Review of nanobody substitutions against a Pancrustacea acylphosphatase

The nanobody covers a patch of this acylphosphatase formed mainly by a strand, the loop that follows it and one face of a neighbouring helix. The patch combines nonpolar side chains with acidic and basic ones.

Target sequence: MGVDDAHQIVSVEFEVYGHVQGVYFTKYCRDRAMELGLGGWVKNSKRGTIVGKVQGTKDQVENMVNWLSRTGSPGSKIERCELRDFEYLARQDFRGFSIRF

Starting nanobody: EVQLVESGGGLVQPGGSLRLSCAASGFVSRILVMAWYRQAPGKGRELVAGINALGSINYADSVKGRFTISRDNAKNTLYLQMNSLRPEDTAVYYCAASTRLVSNPLQEYDYWGQGTLVTVSS

This is the structural model for those sequences.
Amino acid sequence: MGVDDAHQIVSVEFEVYGHVQGVYFTKYCRDRAMELGLGGWVKNSKRGTIVGKVQGTKDQVENMVNWLSRTGSPGSKIERCELRDFEYLARQDFRGFSIRF
Amino acid sequence: EVQLVESGGGLVQPGGSLRLSCAASGFVSRILVMAWYRQAPGKGRELVAGINALGSINYADSVKGRFTISRDNAKNTLYLQMNSLRPEDTAVYYCAASTRLVSNPLQEYDYWGQGTLVTVSS
């Protein structure tokens, strides 16, 4: 257990299920990711879910995942957040965080 | 595909200790969560402890303070240190893993080991 693990750059894809579209989820998601210094993207999916990718330090990605899982936008009702494609990166692929359409 | 192999089970007296290991092989880079489950005779399988790739750990109330889960990422091995063992800890212990982490009530596991028997008895 070292300081390096908390500062390692990680990448993970997410999908958020629930009443999560039509409630400005993608806007709040981008704002939160930018507050945490994270890169990546988010969009509404055809399945009615929110999908995206987030990259940054492991500590801050964990904070983002907690937000995606427990908080979300005002008015959202999160049923679950599913993560996949976790990996360690030498450097981030994204410098900012964008909403995709 | 992921394969999981448990080891370290055995017979131990009440108050004793055991360390279980679960070696993961195959396509292990995609594992996001691993857990220990146990199943006593005649009972359902229950979660003992889980750990995810982001470092979050959870324990069943019945084992908090006595059991410690950990993972060695370099060796792709999951551990369960079991201290202060009691007769009610007697069970087959299973290692489980998933390539998906679900935050709310239905975390499911795609990969399971064969189990290792722990018997706590005088």

On the target, the strand runs from Ile78 to Arg84, the loop continues to Tyr88, and the helix presents Lys58, Glu62 and Val65, among others. Numbering is sequential along each chain and follows no antibody scheme. Every substitution is made in the nanobody and compared with the working design, meaning the best one so far. The structures are predictions, and each verdict on binding is computed from them, not measured.

Design 1. Valine 102 to leucine, in CDR3, is predicted to bind worse. Val102 rests against Arg80 and Glu82 of the target strand, whereas the leucine variant cannot be placed on the target with confidence. A short, beta-branched side chain favors an extended backbone and may suit this position better than a longer one. Val102 stays.

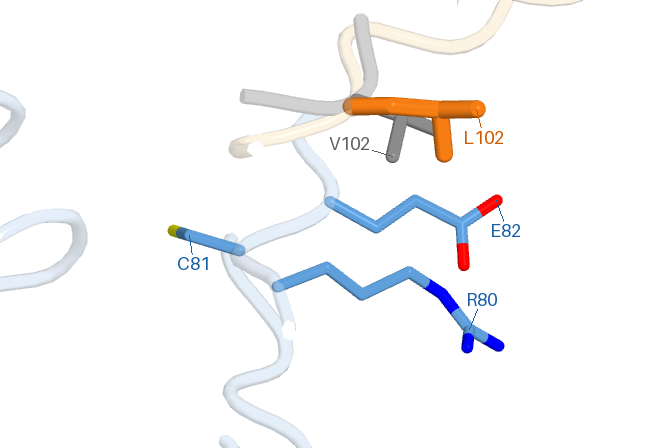
Valine 102 (gray) to leucine (orange), with the variant laid onto the earlier pose beside target Arg80, Cys81 and Glu82 (blue). The close-ups each come from a single predicted structure, whose polar contacts are dashed; the description keeps to bonds found in a majority of the models.

Design 2. Serine 56 to phenylalanine, in CDR2, is predicted to be damaging. The serine hydroxyl forms a hydrogen bond with Glu62 on the target helix. With phenylalanine the model finds no reliable complex, plausibly because a large nonpolar ring replaces a hydrogen-bond donor beside a carboxylate.

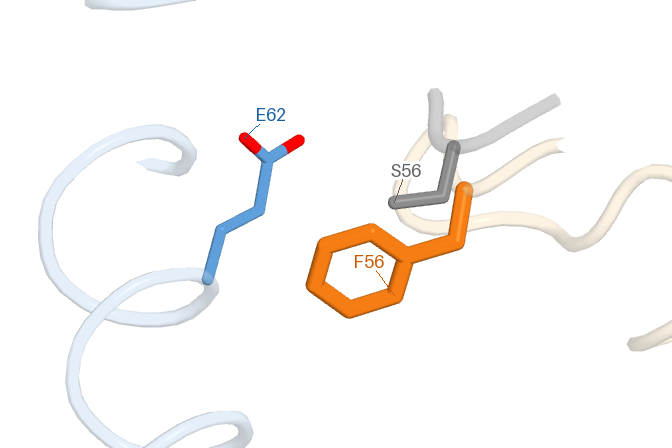
Serine 56 to phenylalanine, shown with target Glu62.

Design 3. Serine 103 to arginine, in CDR3, makes the nanobody less likely to bind, by the model. Ser103 pairs its backbone with that of target Cys81 and makes a further hydrogen bond to the same backbone. The arginine variant has no dependable placement, which suggests that a long side chain fits poorly where the chains approach so closely.

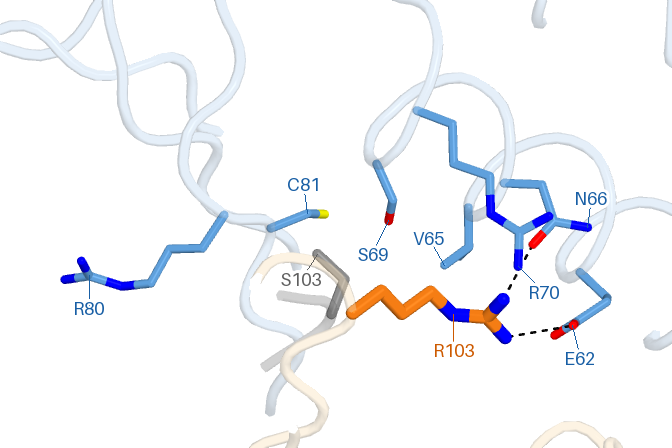
Serine 103 to arginine, among target residues including Glu62, Val65, Ser69, Arg80 and Cys81.

Design 4. Serine 103 to lysine is predicted to bind worse. The hydrogen bonds to target Cys81 again give way to an uncertain complex. Lysine and arginine are both long and positive, so size and charge cannot be separated here, but neither seems able to stand in for a small hydroxyl. Ser103 is retained.

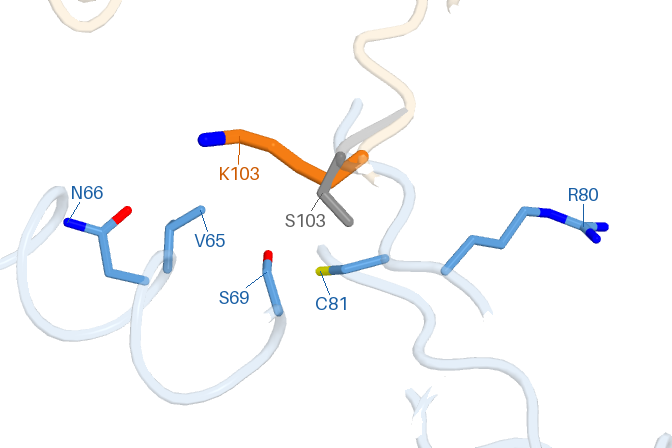
Serine 103 to lysine, with target Val65, Asn66, Ser69, Arg80 and Cys81.

Design 5. For alanine 53 to aspartate, in CDR2, the prediction is worse binding. Ala53 touches target Phe86 while its backbone hydrogen-bonds to target Lys58. Although that lysine could in principle partner an acid, the variant is not docked convincingly. The cost of pressing a carboxylate against an aromatic ring is a possible reason.

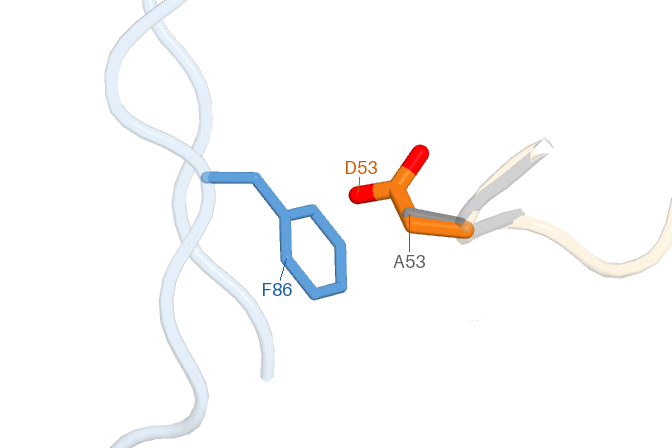
Alanine 53 to aspartate, with the variant superimposed on the earlier pose near target Phe86.

Design 6. Arginine 100 to tyrosine, in CDR3, is predicted to be damaging. Arg100 lies against target Glu82 and forms a salt bridge with it, while the tyrosine variant settles into no trustworthy arrangement. The substitution both removes a charge and adds a rigid ring, and this design alone cannot say which matters.

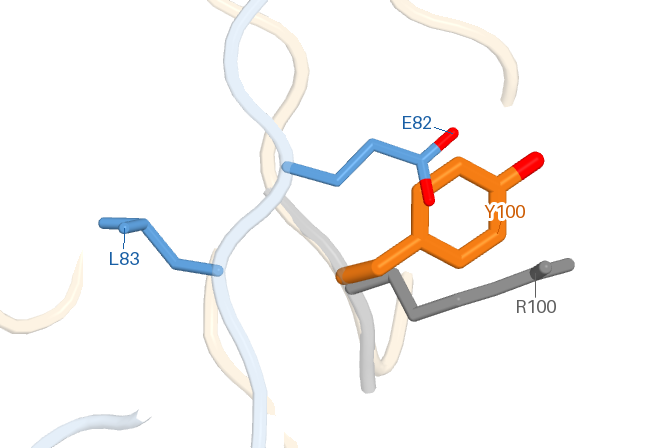
Arginine 100 to tyrosine, beside target Glu82 and Leu83.

Design 7. Arginine 100 to isoleucine is predicted to bind better. Ile100 keeps the contact with target Glu82 but cannot form the salt bridge, so that charge pair appears dispensable. The trouble with tyrosine is then more probably its shape, and a compact, branched side chain may sit more easily beside the strand. Ile100 enters the working design.

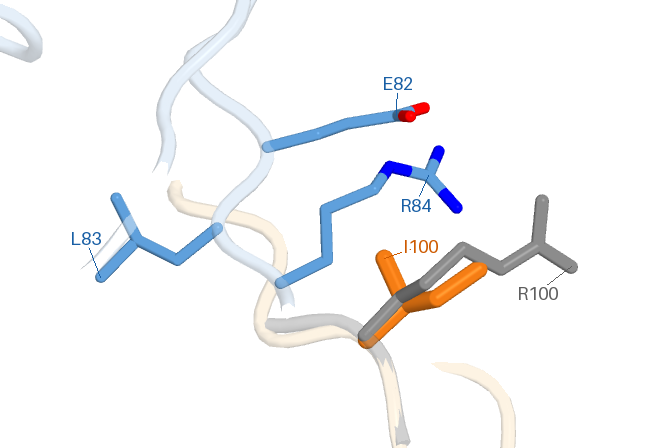
Arginine 100 to isoleucine, beside target Glu82, Leu83 and Arg84.

Design 8. Leucine 32 to lysine, in CDR1, leaves the nanobody far less likely to bind, by the model. Leu32 nestles against target Leu83, Arg84 and Phe86, where the strand becomes a loop. No credible complex emerges with lysine, whose charge would presumably be unwelcome among nonpolar groups and next to an arginine.

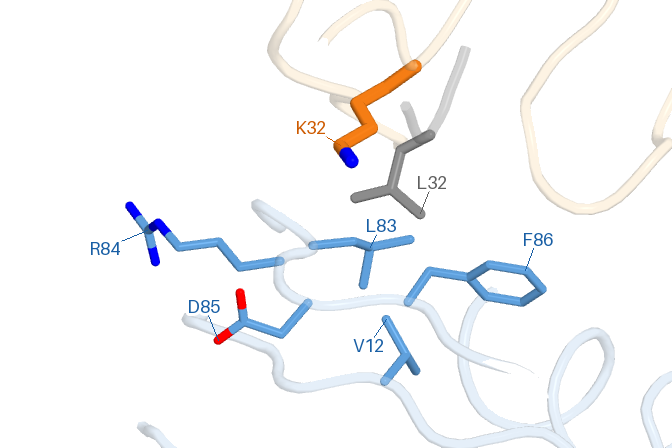
Leucine 32 to lysine, with target Val12, Leu83, Arg84, Asp85 and Phe86.

Design 9. Serine 56 to isoleucine is predicted to bind far worse. Isoleucine cannot supply the side-chain hydrogen bond to target Glu62, and the nanobody's position becomes uncertain. Both an aromatic and an aliphatic replacement fare badly, which points to a need for something small or polar beside this glutamate.

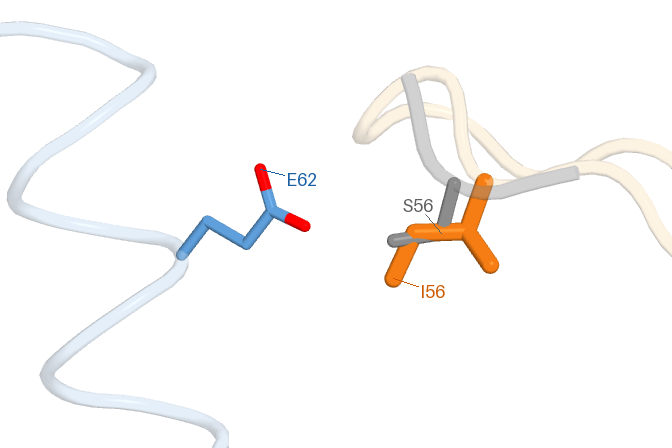
Serine 56 to isoleucine, shown with target Glu62.

Design 10. With isoleucine 100 to tryptophan, the nanobody is predicted to bind worse. Ile100 leans on target Glu82, but the tryptophan complex is too uncertain to assign contacts. Together with the tyrosine result, this suggests that the position accommodates aromatic bulk poorly and that nonpolar character alone is not enough. Ile100 stays.

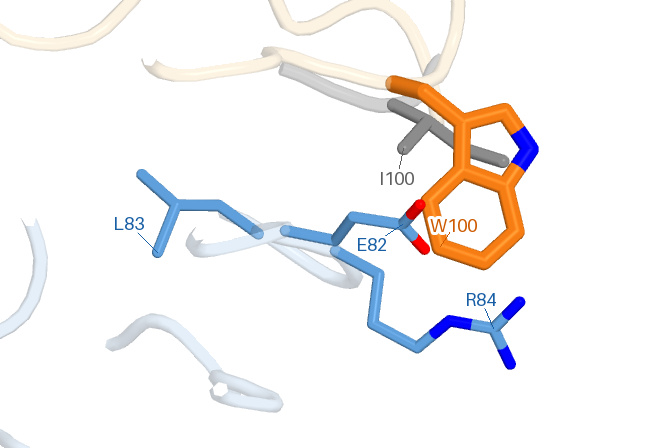
Isoleucine 100 to tryptophan, near target Glu82, Leu83 and Arg84.

Design 11. Leucine 54 to glutamine, in CDR2, is predicted to be severely damaging. Leu54 spans the target's helix and loop, touching Glu62, Val65 and Phe86. Glutamine is similar in size, yet the model cannot position the variant reliably. The likely cause is a polar amide where the target offers mostly hydrocarbon.

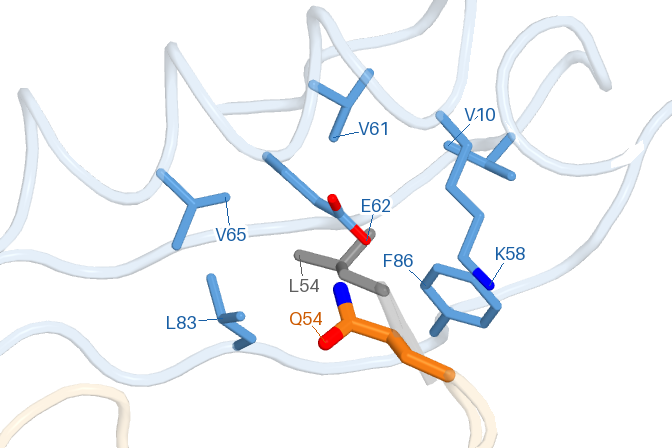
Leucine 54 to glutamine, among target residues including Val61, Glu62, Val65, Leu83 and Phe86.

Design 12. Leucine 101 to valine, in CDR3, is predicted to be tolerated, with binding about unchanged. Both residues make a main-chain hydrogen bond with target Leu83 and rest against it, so the pairing seems not to need the longer side chain. Elsewhere, binder Ser56 loses its hydrogen bond to target Glu62, hinting that the earlier penalties at position 56 reflect bulk or nonpolarity more than the bond itself. The working design keeps Leu101.

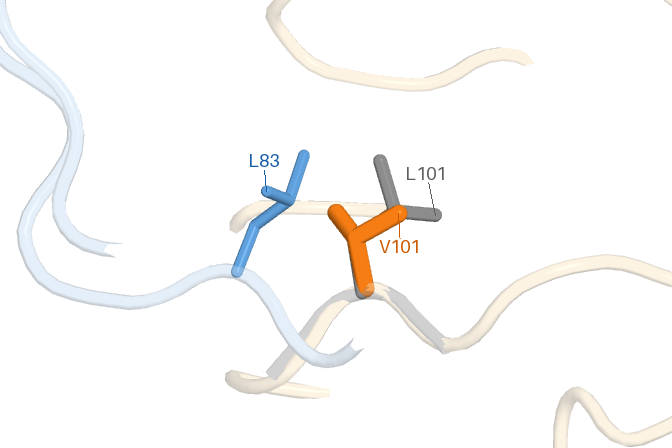
Leucine 101 to valine, shown with target Leu83.

Design 13. Proline 105 to arginine, in CDR3, is predicted to be advantageous. The proline has no consistent contact with the target, whereas Arg105 lies against target Arg80 despite their like charges. Binder Arg30 gains packing with target Asp85 and binder Leu32 with target Val12, while binder Ile100 loses its contact with target Glu82. These scattered shifts suggest that removing proline's backbone constraint lets the interface resettle, though the new contact may also help. Arg105 is carried forward.

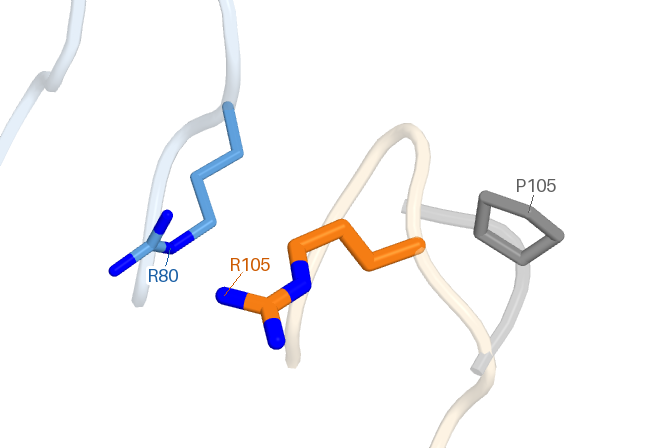
Proline 105 to arginine, with the old binder laid onto the new pose beside target Arg80.

Design 14. Threonine 99 to lysine, in CDR3, makes the nanobody more likely to bind, by the model. Either residue only grazes target Leu83, Arg84 and Asp85. Elsewhere, contacts lapse between binder Leu32 and target Val12 and between binder Ile100 and target Arg84. The contacts do not explain the gain. Lys99 joins the working design.

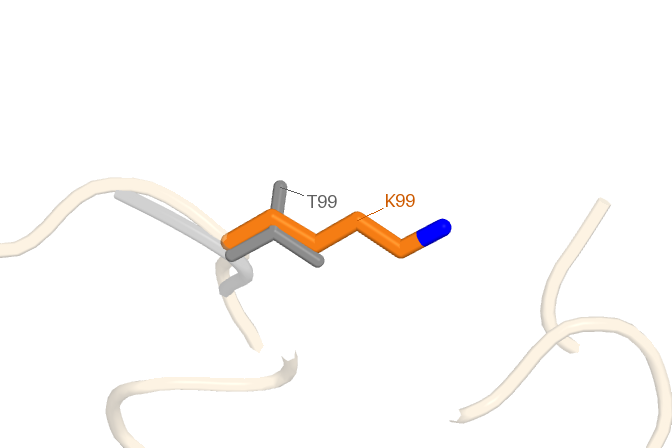
Threonine 99 to lysine, with no target residue near enough to be drawn.

Design 15. Leucine 32 to tyrosine is predicted to bind far worse. Leucine's fit against target Leu83, Arg84 and Phe86 is replaced by a complex the model cannot resolve with confidence. Since lysine is also strongly disfavored, this site appears to want a moderately sized, wholly nonpolar side chain. Leu32 remains.

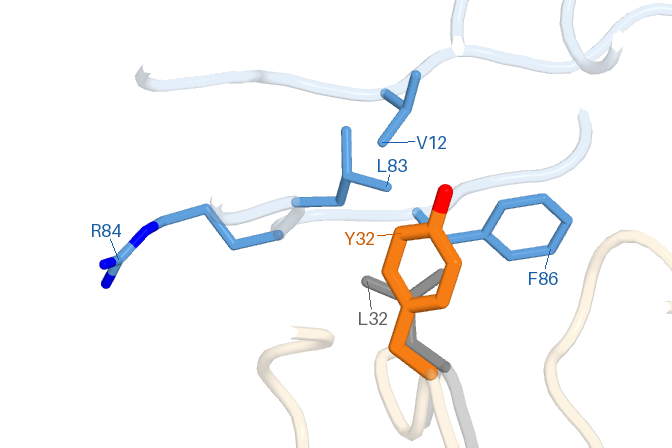
Leucine 32 to tyrosine, with target Val12, Leu83, Arg84 and Phe86.

Design 16. Arginine 105 to serine is predicted to bind about equally well. In the working design, Arg105 touches target Glu79 and Arg80 and hydrogen-bonds to the Glu79 backbone. Serine keeps only the Arg80 contact but avoids the like-charge pairing, and binder Val102 loses touch with target Glu82. That such different residues perform alike suggests the earlier gain comes from replacing proline or from reaching target Arg80, with no special need for arginine. Arg105 stays in the working design.

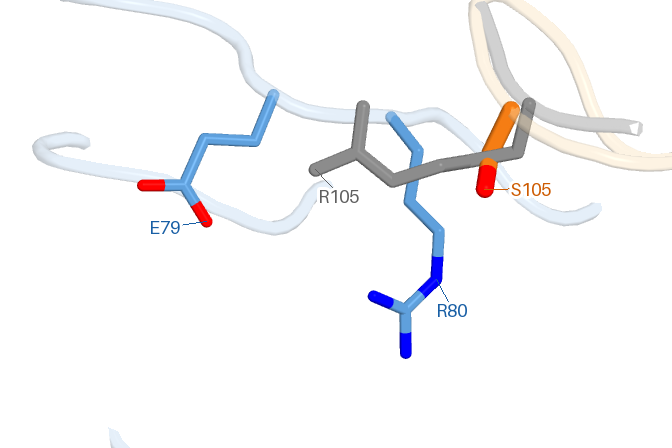
Arginine 105 to serine, beside target Glu79 and Arg80.

The best overall is design 14, which combines arginine 100 to isoleucine, proline 105 to arginine and threonine 99 to lysine. It is predicted to bind far better than the starting nanobody, although confidence in its modelled interface is only moderate.

Final nanobody: EVQLVESGGGLVQPGGSLRLSCAASGFVSRILVMAWYRQAPGKGRELVAGINALGSINYADSVKGRFTISRDNAKNTLYLQMNSLRPEDTAVYYCAASKILVSNRLQEYDYWGQGTLVTVSS

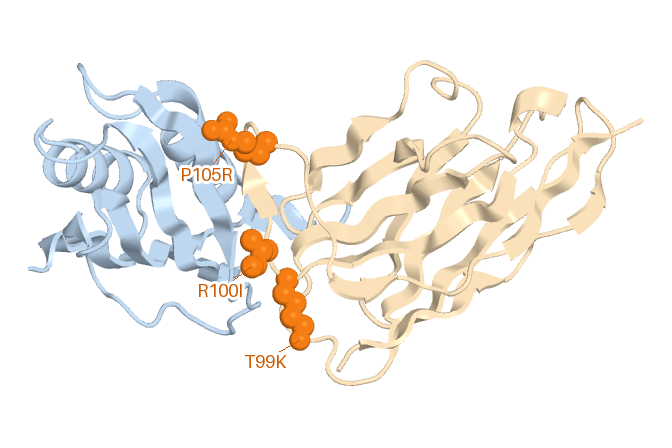
The whole final complex, with the target in pale blue, the nanobody in pale orange and the side chains that differ from the start as orange spheres.

The predictions favor a binder whose CDR3 pairs backbone to backbone with the target strand, through binder Leu101 at target Leu83 and binder Ser103 at target Cys81. Position 101 accepts leucine or valine, position 102 prefers valine to leucine, and position 103 prefers serine to long basic residues. The predicted gains lie on either side of this segment: isoleucine at 100, arginine or serine in place of proline at 105, and lysine at 99, for reasons that remain unclear.

Around target Phe86, the predictions favor aliphatic side chains, namely binder Leu32, Ala53 and Leu54, with the small, polar Ser56 nearby at the helix. In the final model, binder Arg30 also forms salt bridges with target Asp85 and Glu87, and binder Asn73 and Asn104 hydrogen-bond to target Tyr88 and the target Ser69 backbone, respectively, though no design tests these positions. The substitutions to avoid, by the model, are an acid at 53, aromatic rings at 56 or 100 and, above all, lysine or tyrosine at 32, glutamine at 54 and isoleucine at 56.